Designing a nanobody against a bacterial enoyl-ACP reductase-like protein

The surface this nanobody covers on its target, a bacterial enoyl-ACP reductase-like protein, consists of one face of a helix, the strands beside it and several surrounding loops. The binder reaches it with framework residues and its three variable loops, CDR1, CDR2 and CDR3. All structures and outcomes here are computed predictions, with no experiment behind them.

Target sequence: MTVSGGGAIVNVSSAAATLGSPGEYVHYAAAKGAVDTMTVGLSKEVGPAGIRVNAVAPGVIRTEFHADPERPDKLGPSTPLGRPGLPEEIAGAVAWLLSPDASYATGTVMRVAGGR

Starting nanobody: EVQLLESGGGLVQPGGSLRLSCAASGRTEGILLMGWFRQAPGKGREFVATIIVSNGRTYYGDSVKGRFTISRDNSKNTAYLQMNSLRAEDTAVYYCAALALEPYSEGLFVLEFYWGQGTQVTVSS

Structure prediction before any mutation:
Amino acid sequence: MTVSGGGAIVNVSSAAATLGSPGEYVHYAAAKGAVDTMTVGLSKEVGPAGIRVNAVAPGVIRTEFHADPERPDKLGPSTPLGRPGLPEEIAGAVAWLLSPDASYATGTVMRVAGGR
Amino acid sequence: EVQLLESGGGLVQPGGSLRLSCAASGRTEGILLMGWFRQAPGKGREFVATIIVSNGRTYYGDSVKGRFTISRDNSKNTAYLQMNSLRAEDTAVYYCAALALEPYSEGLFVLEFYWGQGTQVTVSS
């Protein structure tokens, strides 16, 4: 999903796009891989116009919406940070990429996944 | 499934002030940040300000820093934009936006952006 404003676009991807998610959510991973490719391509097309295009790729995040409430607890300890992430940890990355503080960031898919 | 309703726009003289409000309804418990963007005639949408719901941290576009303040009422799912020292260049339709966490499929989630309908701000003498 995409937000655009003032020459900054942030797409929402997933760490699954680079990991492939074998045996679980291959369709989800494929769709997010397309988001990553579009992020890079569009950034090159619109960069000369001063428009930045980036993506945030979340990993395992603790939410109230999991159909399997054990999924974050199963996968989180396997990350290098040893825990699942929090939704606000993703929101912070999105806000930064939209802001002028990220003025030289374009074409990046920023993994926010605890090292995974 | 988040709806955003902006209010508070209008006509104001240069140097004046306005306060915009954005009330969120629907599945508001998943909202992670709220923000404001604006679009002047013939231009693209410009980032104005954001606030992160969990910790209140704010970010501003360079053109409004020091003049505009974003805030949120923690009890009402409402974000505000206090616009001071308004200039003709601030004339635009102002859009509220929210980033929300939504369930996608069994065991997955997505982050979705939601937009309001916009409220007109006109700065004219």

Residues are numbered sequentially along each chain, without an antibody numbering scheme. Each candidate makes replacements in the baseline, the best binder so far, which at first is the starting nanobody.

Candidate 1. Problem: In CDR3, arginine goes in place of Leu101, which lies against target Thr63 and Phe65, and tryptophan in place of Leu108, which meets target Tyr25 and Tyr28. What happens to complex formation? Solution: It is predicted to be strongly disfavoured, and the baseline stays. No reliable bound arrangement emerges, so contacts cannot show whether the charge, the bulk or both are responsible.

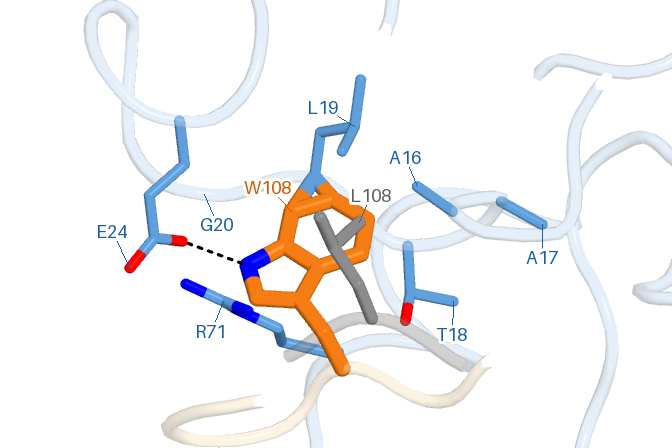
Tryptophan in place of Leu108, with the old side chain gray, the new one orange and target residues, including Leu19, Glu24 and Arg71, blue. Each close-up shows one of several predicted models, with close polar atoms joined by dashes; the discussion ignores those that don't recur across predictions.

Candidate 2. Problem: CDR3 takes leucine in place of Pro103, which grazes target Phe65, and tryptophan in place of Phe109, which touches target Ile61 and Thr63 and makes a backbone hydrogen bond to target Tyr28. What does this do to affinity? Solution: It leaves predicted affinity about the same, and neither replacement is kept. Leu103 has no lasting contact, and Trp109 retains only target Thr63. New contacts of binder Thr50 with target Ala95 and binder Phe113 with target Val12 may compensate.

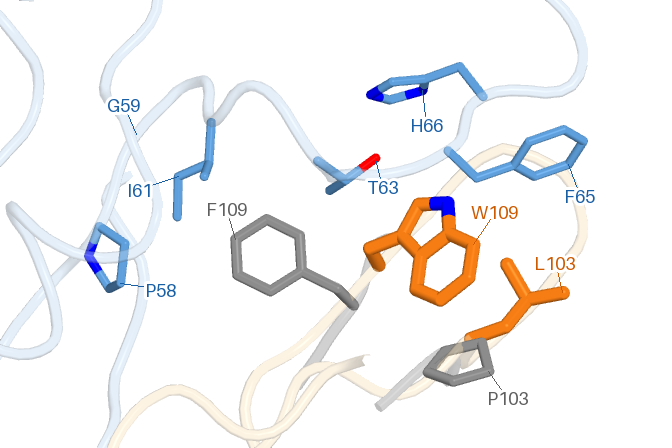
Leucine in place of Pro103 and tryptophan in place of Phe109, with target Ile61, Thr63, Phe65 and His66.

Candidate 3. Problem: Leu111 in CDR3 rests on target Val12 and Ile90. How does proline in its place change affinity? Solution: It is predicted to lower it sharply, so leucine stays. The binder has no dependable placement. Proline restricts the backbone and has less reach, so it may distort the loop while vacating a hydrophobic patch.

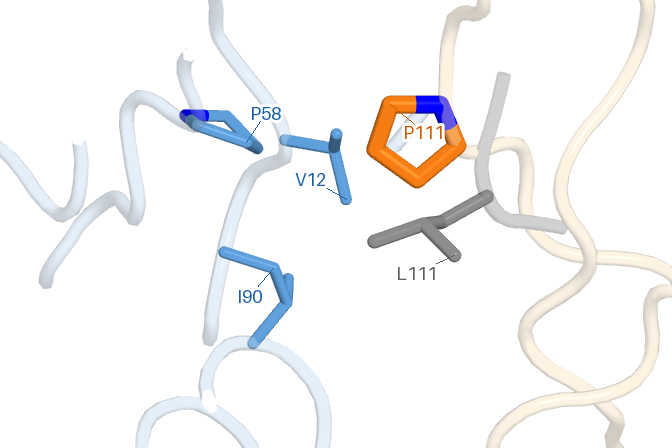
Proline in place of Leu111, with target Val12, Pro58 and Ile90.

Candidate 4. Problem: CDR3 takes glycine in place of Leu108, which meets target Tyr25 and Tyr28, and phenylalanine in place of Leu111, which meets target Val12 and Ile90. Would this be a step backward? Solution: No, it is a large predicted step forward and becomes the baseline. Phe111 keeps leucine's partners and adds target Pro58 and Pro87, Gly108 makes no stable contact, and binder Tyr59 gains target Trp96. The ring plausibly fills the space between strands and helix while glycine frees the loop, but neither replacement can be credited alone.

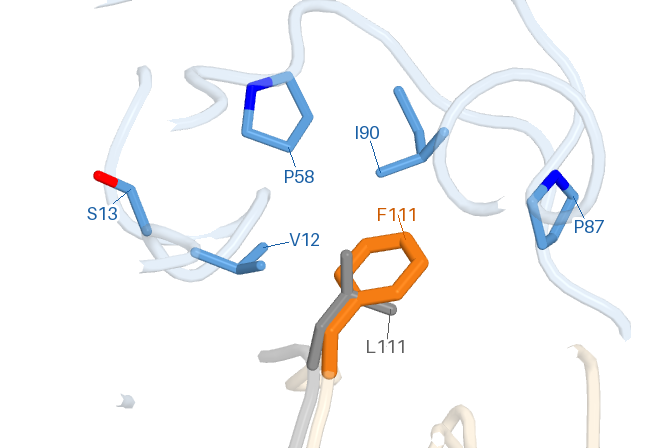
Phenylalanine in place of Leu111, with target Val12, Pro58, Pro87 and Ile90.

Candidate 5. Problem: Arg27 in CDR1 only brushes target Phe65. With glutamate in its place, does binding go down? Solution: No, predicted binding stays about level, and arginine remains. Glu27 has no consistent partner, suggesting that this position is too peripheral for a charge reversal to matter.

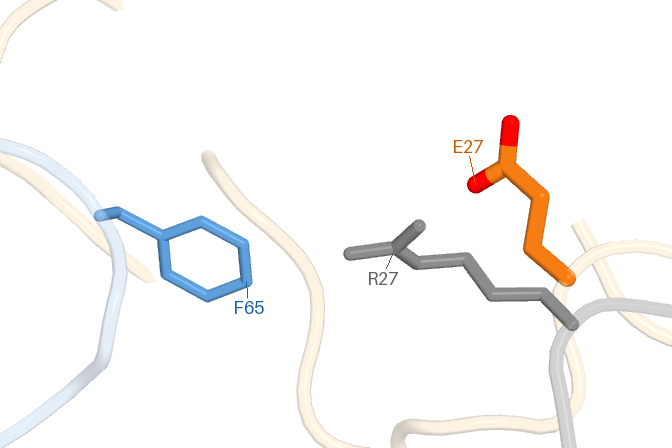
Glutamate in place of Arg27, with target Phe65.

Candidate 6. Problem: Glu112 in CDR3 lies against target Met1. How should a candidate with leucine in its place rank in binding? Solution: It is predicted to be roughly level with the baseline, which stands. Leu112 merely skims target Met1, so this contact at the chain's end probably contributes little.

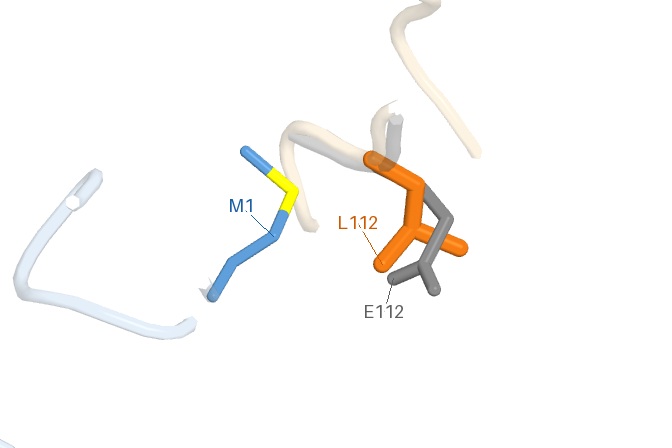
Leucine in place of Glu112, with target Met1.

Candidate 7. Problem: Leu32 in CDR1 sits on Pro87 and Ala91 of the target helix. What effect does phenylalanine in its place have on complex formation? Solution: Formation is predicted to be strongly disfavoured, and leucine stays. Phe32 keeps target Pro87 but loses Ala91. The rigid ring may fit poorly against the helix, though that lost contact hardly explains so large a drop.

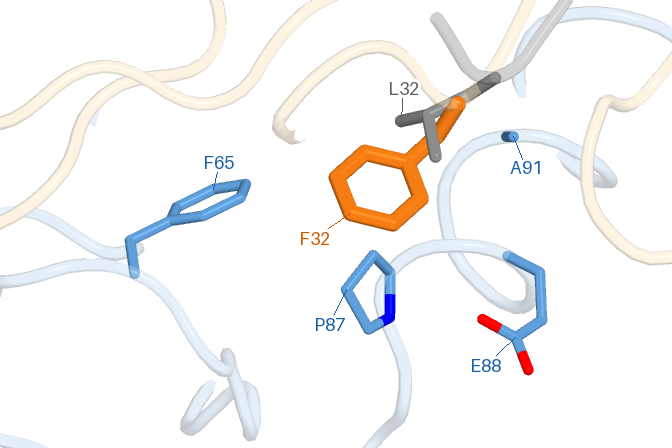
Phenylalanine in place of Leu32, with target Phe65, Pro87, Glu88 and Ala91.

Candidate 8. Problem: Leu99 in CDR3 touches target Ala91 and Val94. What does phenylalanine in its place do to affinity? Solution: It raises predicted affinity, and this candidate becomes the baseline. Phe99 holds the same partners and reaches target Ile90, while binder Leu33 gains target Val94. The larger side chain probably covers this nonpolar helix face more completely.

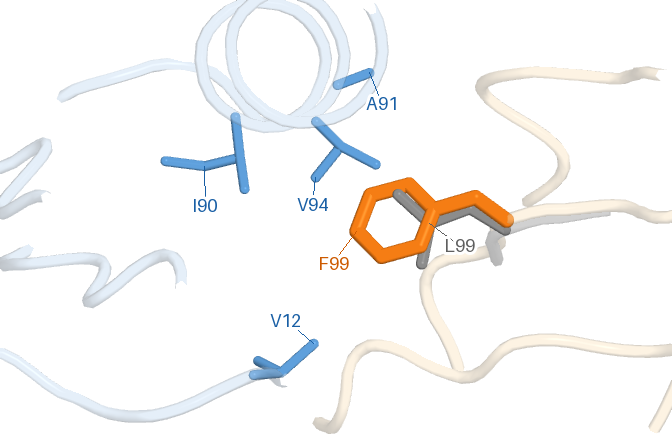
Phenylalanine in place of Leu99, with target Val12, Ile90, Ala91 and Val94.

Candidate 9. Problem: Leucine goes in place of CDR2 Ile52, which touches target Ala95, and valine in place of CDR3 Leu101, which touches target Thr63, Phe65 and Pro87. How does affinity change? Solution: It is predicted to be essentially unchanged, and neither is adopted. Leu52 adds target Ala91 and Gly92, while Val101 loses target Thr63. Binder Phe99 gains target Val12, and binder Leu33 loses target Val94. These gains and losses may cancel.

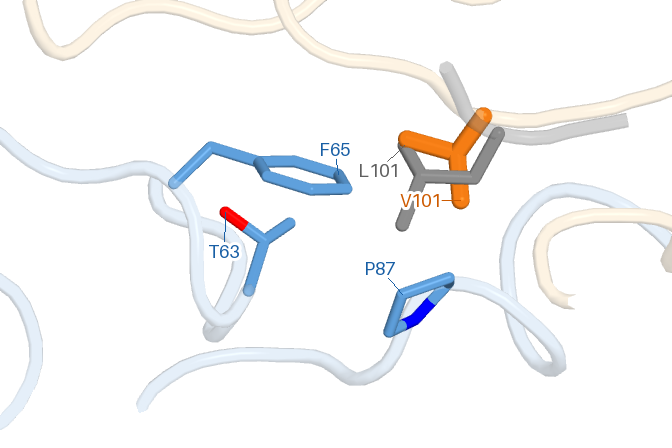
Valine in place of Leu101, with target Thr63, Phe65 and Pro87.

Candidate 10. Problem: CDR3 takes valine in place of Leu101, which contacts target Thr63, Phe65 and Pro87, and leucine in place of Tyr104, which has no stable contact in this baseline. Would this be a step backward? Solution: No, the prediction is more like standing still, and the baseline holds. Val101 keeps only target Phe65, and Leu104 finds no lasting partner. A smaller aliphatic residue apparently suffices at position 101.

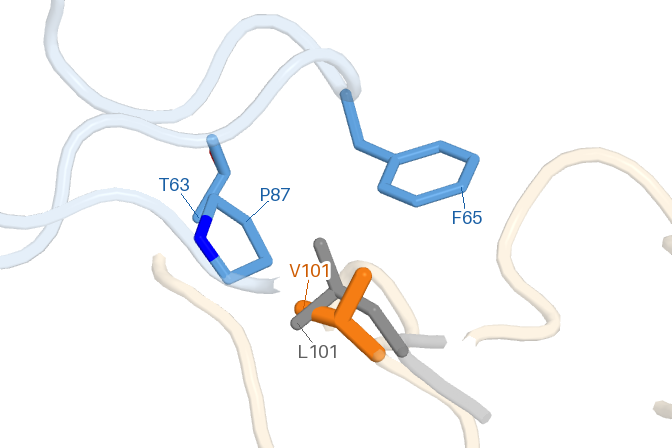
Valine in place of Leu101, shown beside target Thr63, Phe65 and Pro87.

Candidate 11. Problem: Histidine goes in place of CDR2 Tyr59, which covers target Ala95, Trp96 and Ser99, and aspartate in place of CDR3 Gly107, whose backbone hydrogen-bonds to that of target Ala67. Does binding go down? Solution: No, computed binding stays about level, and neither is kept. His59 loses target Trp96, and Asp107 gives up the hydrogen bond, only grazing target Phe65, His66 and Ala67. The lost interactions seem dispensable here.

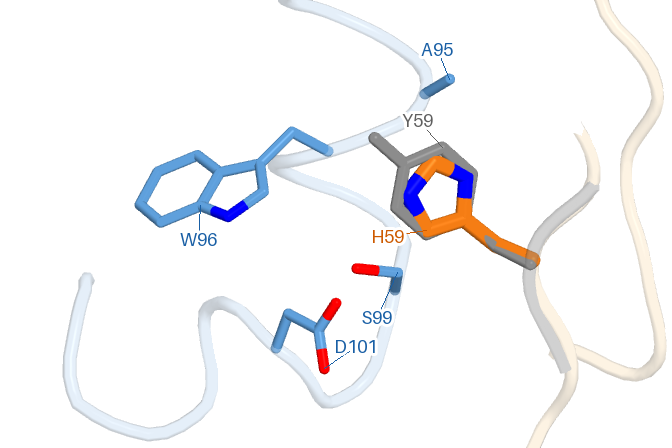
Histidine in place of Tyr59, with target Ala95, Trp96, Ser99 and Asp101.

Candidate 12. Problem: Leucine goes in place of CDR2 Tyr59, on target Ala95, Trp96 and Ser99, and tryptophan in place of CDR3 Leu101, on target Thr63, Phe65 and Pro87. How should this candidate rank? Solution: Its predicted binding falls below the baseline, which stays. Leu59 loses target Trp96, Trp101 adds target Glu64, and binder Phe111 loses target Val12. The bulky tryptophan may displace CDR3, although the effects of the two replacements cannot be separated.

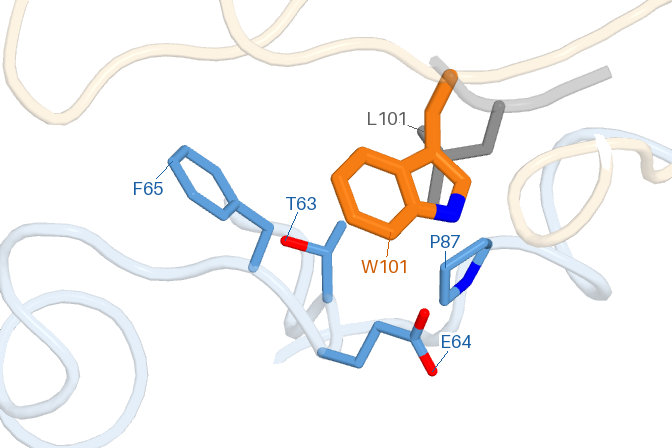
Tryptophan in place of Leu101, with target Thr63, Glu64, Phe65 and Pro87.

Candidate 13. Problem: CDR3 takes leucine in place of Phe99, which covers target Ile90, Ala91 and Val94, and threonine in place of Gly108, whose backbone now hydrogen-bonds to that of target Phe65. What happens to complex formation? Solution: It is predicted to be disfavoured, and both are discarded. Leu99 loses target Ile90, binder Leu33 loses target Val94, and Thr108 brushes target Phe65 without the bond. Undoing candidate 8 could account for the decline, leaving threonine's share uncertain.

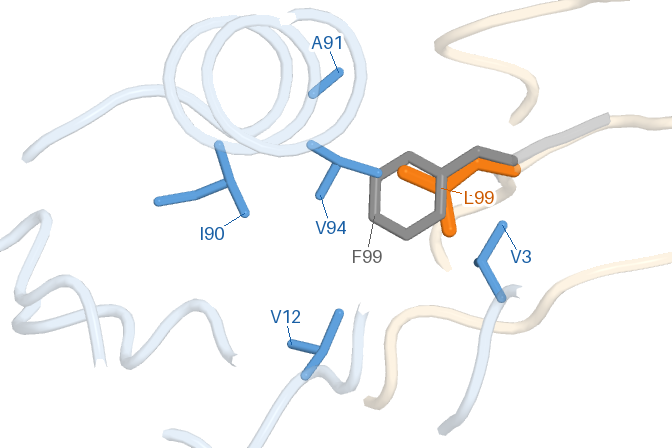
Leucine in place of Phe99, with target Val12, Ile90, Ala91 and Val94.

Candidate 14. Problem: CDR1 takes histidine in place of Arg27, which skims target Phe65, and isoleucine in place of Leu33, which rests on target Val94 and Ala95. What does this do to affinity? Solution: It leaves modelled affinity about where it is, and the baseline stands. His27 stays marginal, while Ile33 adds target Ala91. The two aliphatic isomers seem to suit the helix similarly.

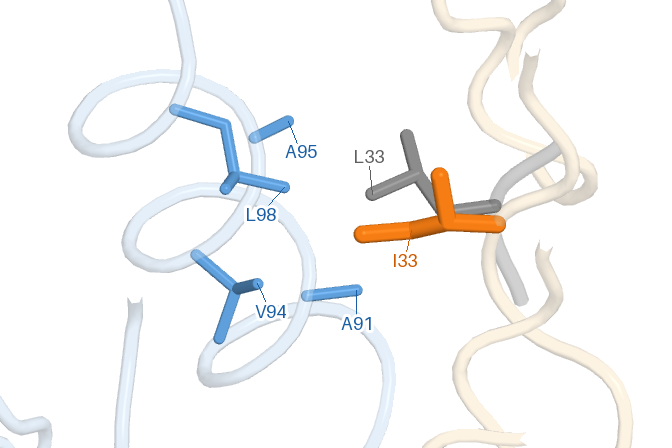
Isoleucine in place of Leu33, with target Ala91, Val94, Ala95 and Leu98.

Candidate 15. Problem: Tyr104 in CDR3 has no persistent target partner. How does leucine in its place, on its own, change affinity? Solution: Little change is predicted, and tyrosine stays. Leu104 also lacks a stable contact, which probably explains the tolerance. Binder Leu32 loses target Ala91 at no evident cost.

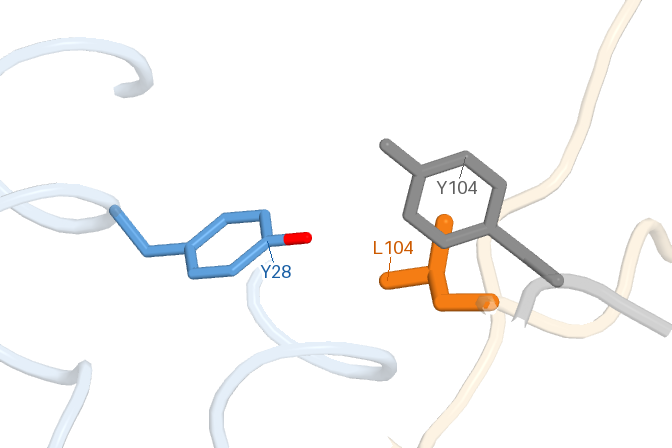
Leucine in place of Tyr104, with target Tyr28.

Candidate 16. Problem: Glu112 in CDR3 makes no lasting contact in this baseline. Would arginine in its place be a step backward? Solution: No, predicted binding more or less stands still, and glutamate remains. The binder shifts on the target, and its Phe99 gains target Val12. Arg112 finds no regular partner, so charge here appears unimportant.

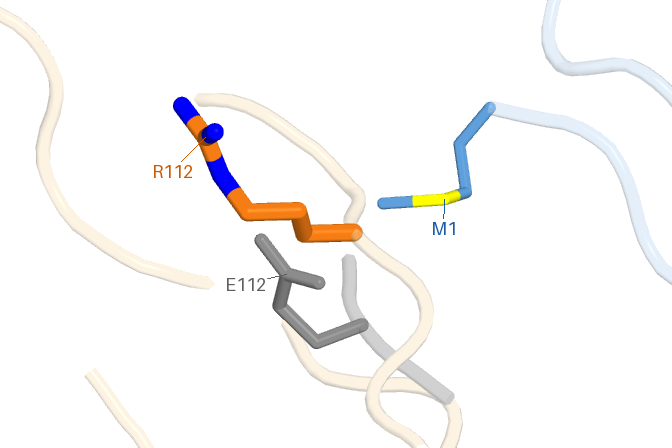
Arginine in place of Glu112, with target Met1.

The best design is candidate 8, which is predicted to bind far better than the start. It carries phenylalanine in place of Leu99, glycine in place of Leu108 and phenylalanine in place of Leu111, and its interface is modelled with confidence.

Final nanobody: EVQLLESGGGLVQPGGSLRLSCAASGRTEGILLMGWFRQAPGKGREFVATIIVSNGRTYYGDSVKGRFTISRDNSKNTAYLQMNSLRAEDTAVYYCAAFALEPYSEGGFVFEFYWGQGTQVTVSS

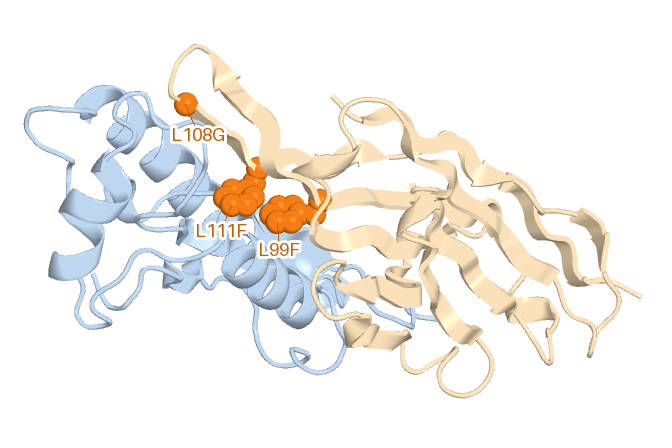
The whole final complex, with the target pale blue, the binder pale orange and side chains that differ from the start as orange spheres.

For this target, the predictions favour close hydrophobic coverage of the helix and adjoining strands. They prefer phenylalanine at binder position 99, over target Ile90, Ala91 and Val94. They also prefer phenylalanine at 111, among target Val12, Pro58, Pro87 and Ile90, paired with glycine at 108. In the final model, binder Gly107 and Gly108 form backbone hydrogen bonds with target Ala67 and Phe65, and binder Phe109 lies along the same loop. The binder's framework residues Phe37 and Phe47 cover target Leu98, though their importance is untested.

Around this core, the predictions favour moderate aliphatic side chains on the binder: leucine at 32, leucine or isoleucine at 33, and leucine or valine at 101. The replacements tried at 27, 104 and 112 offer no predicted gain. The predictions argue against proline at 111 and phenylalanine at 32 and, less certainly because they appear only in pairs, against arginine or tryptophan at 101 and tryptophan at 108.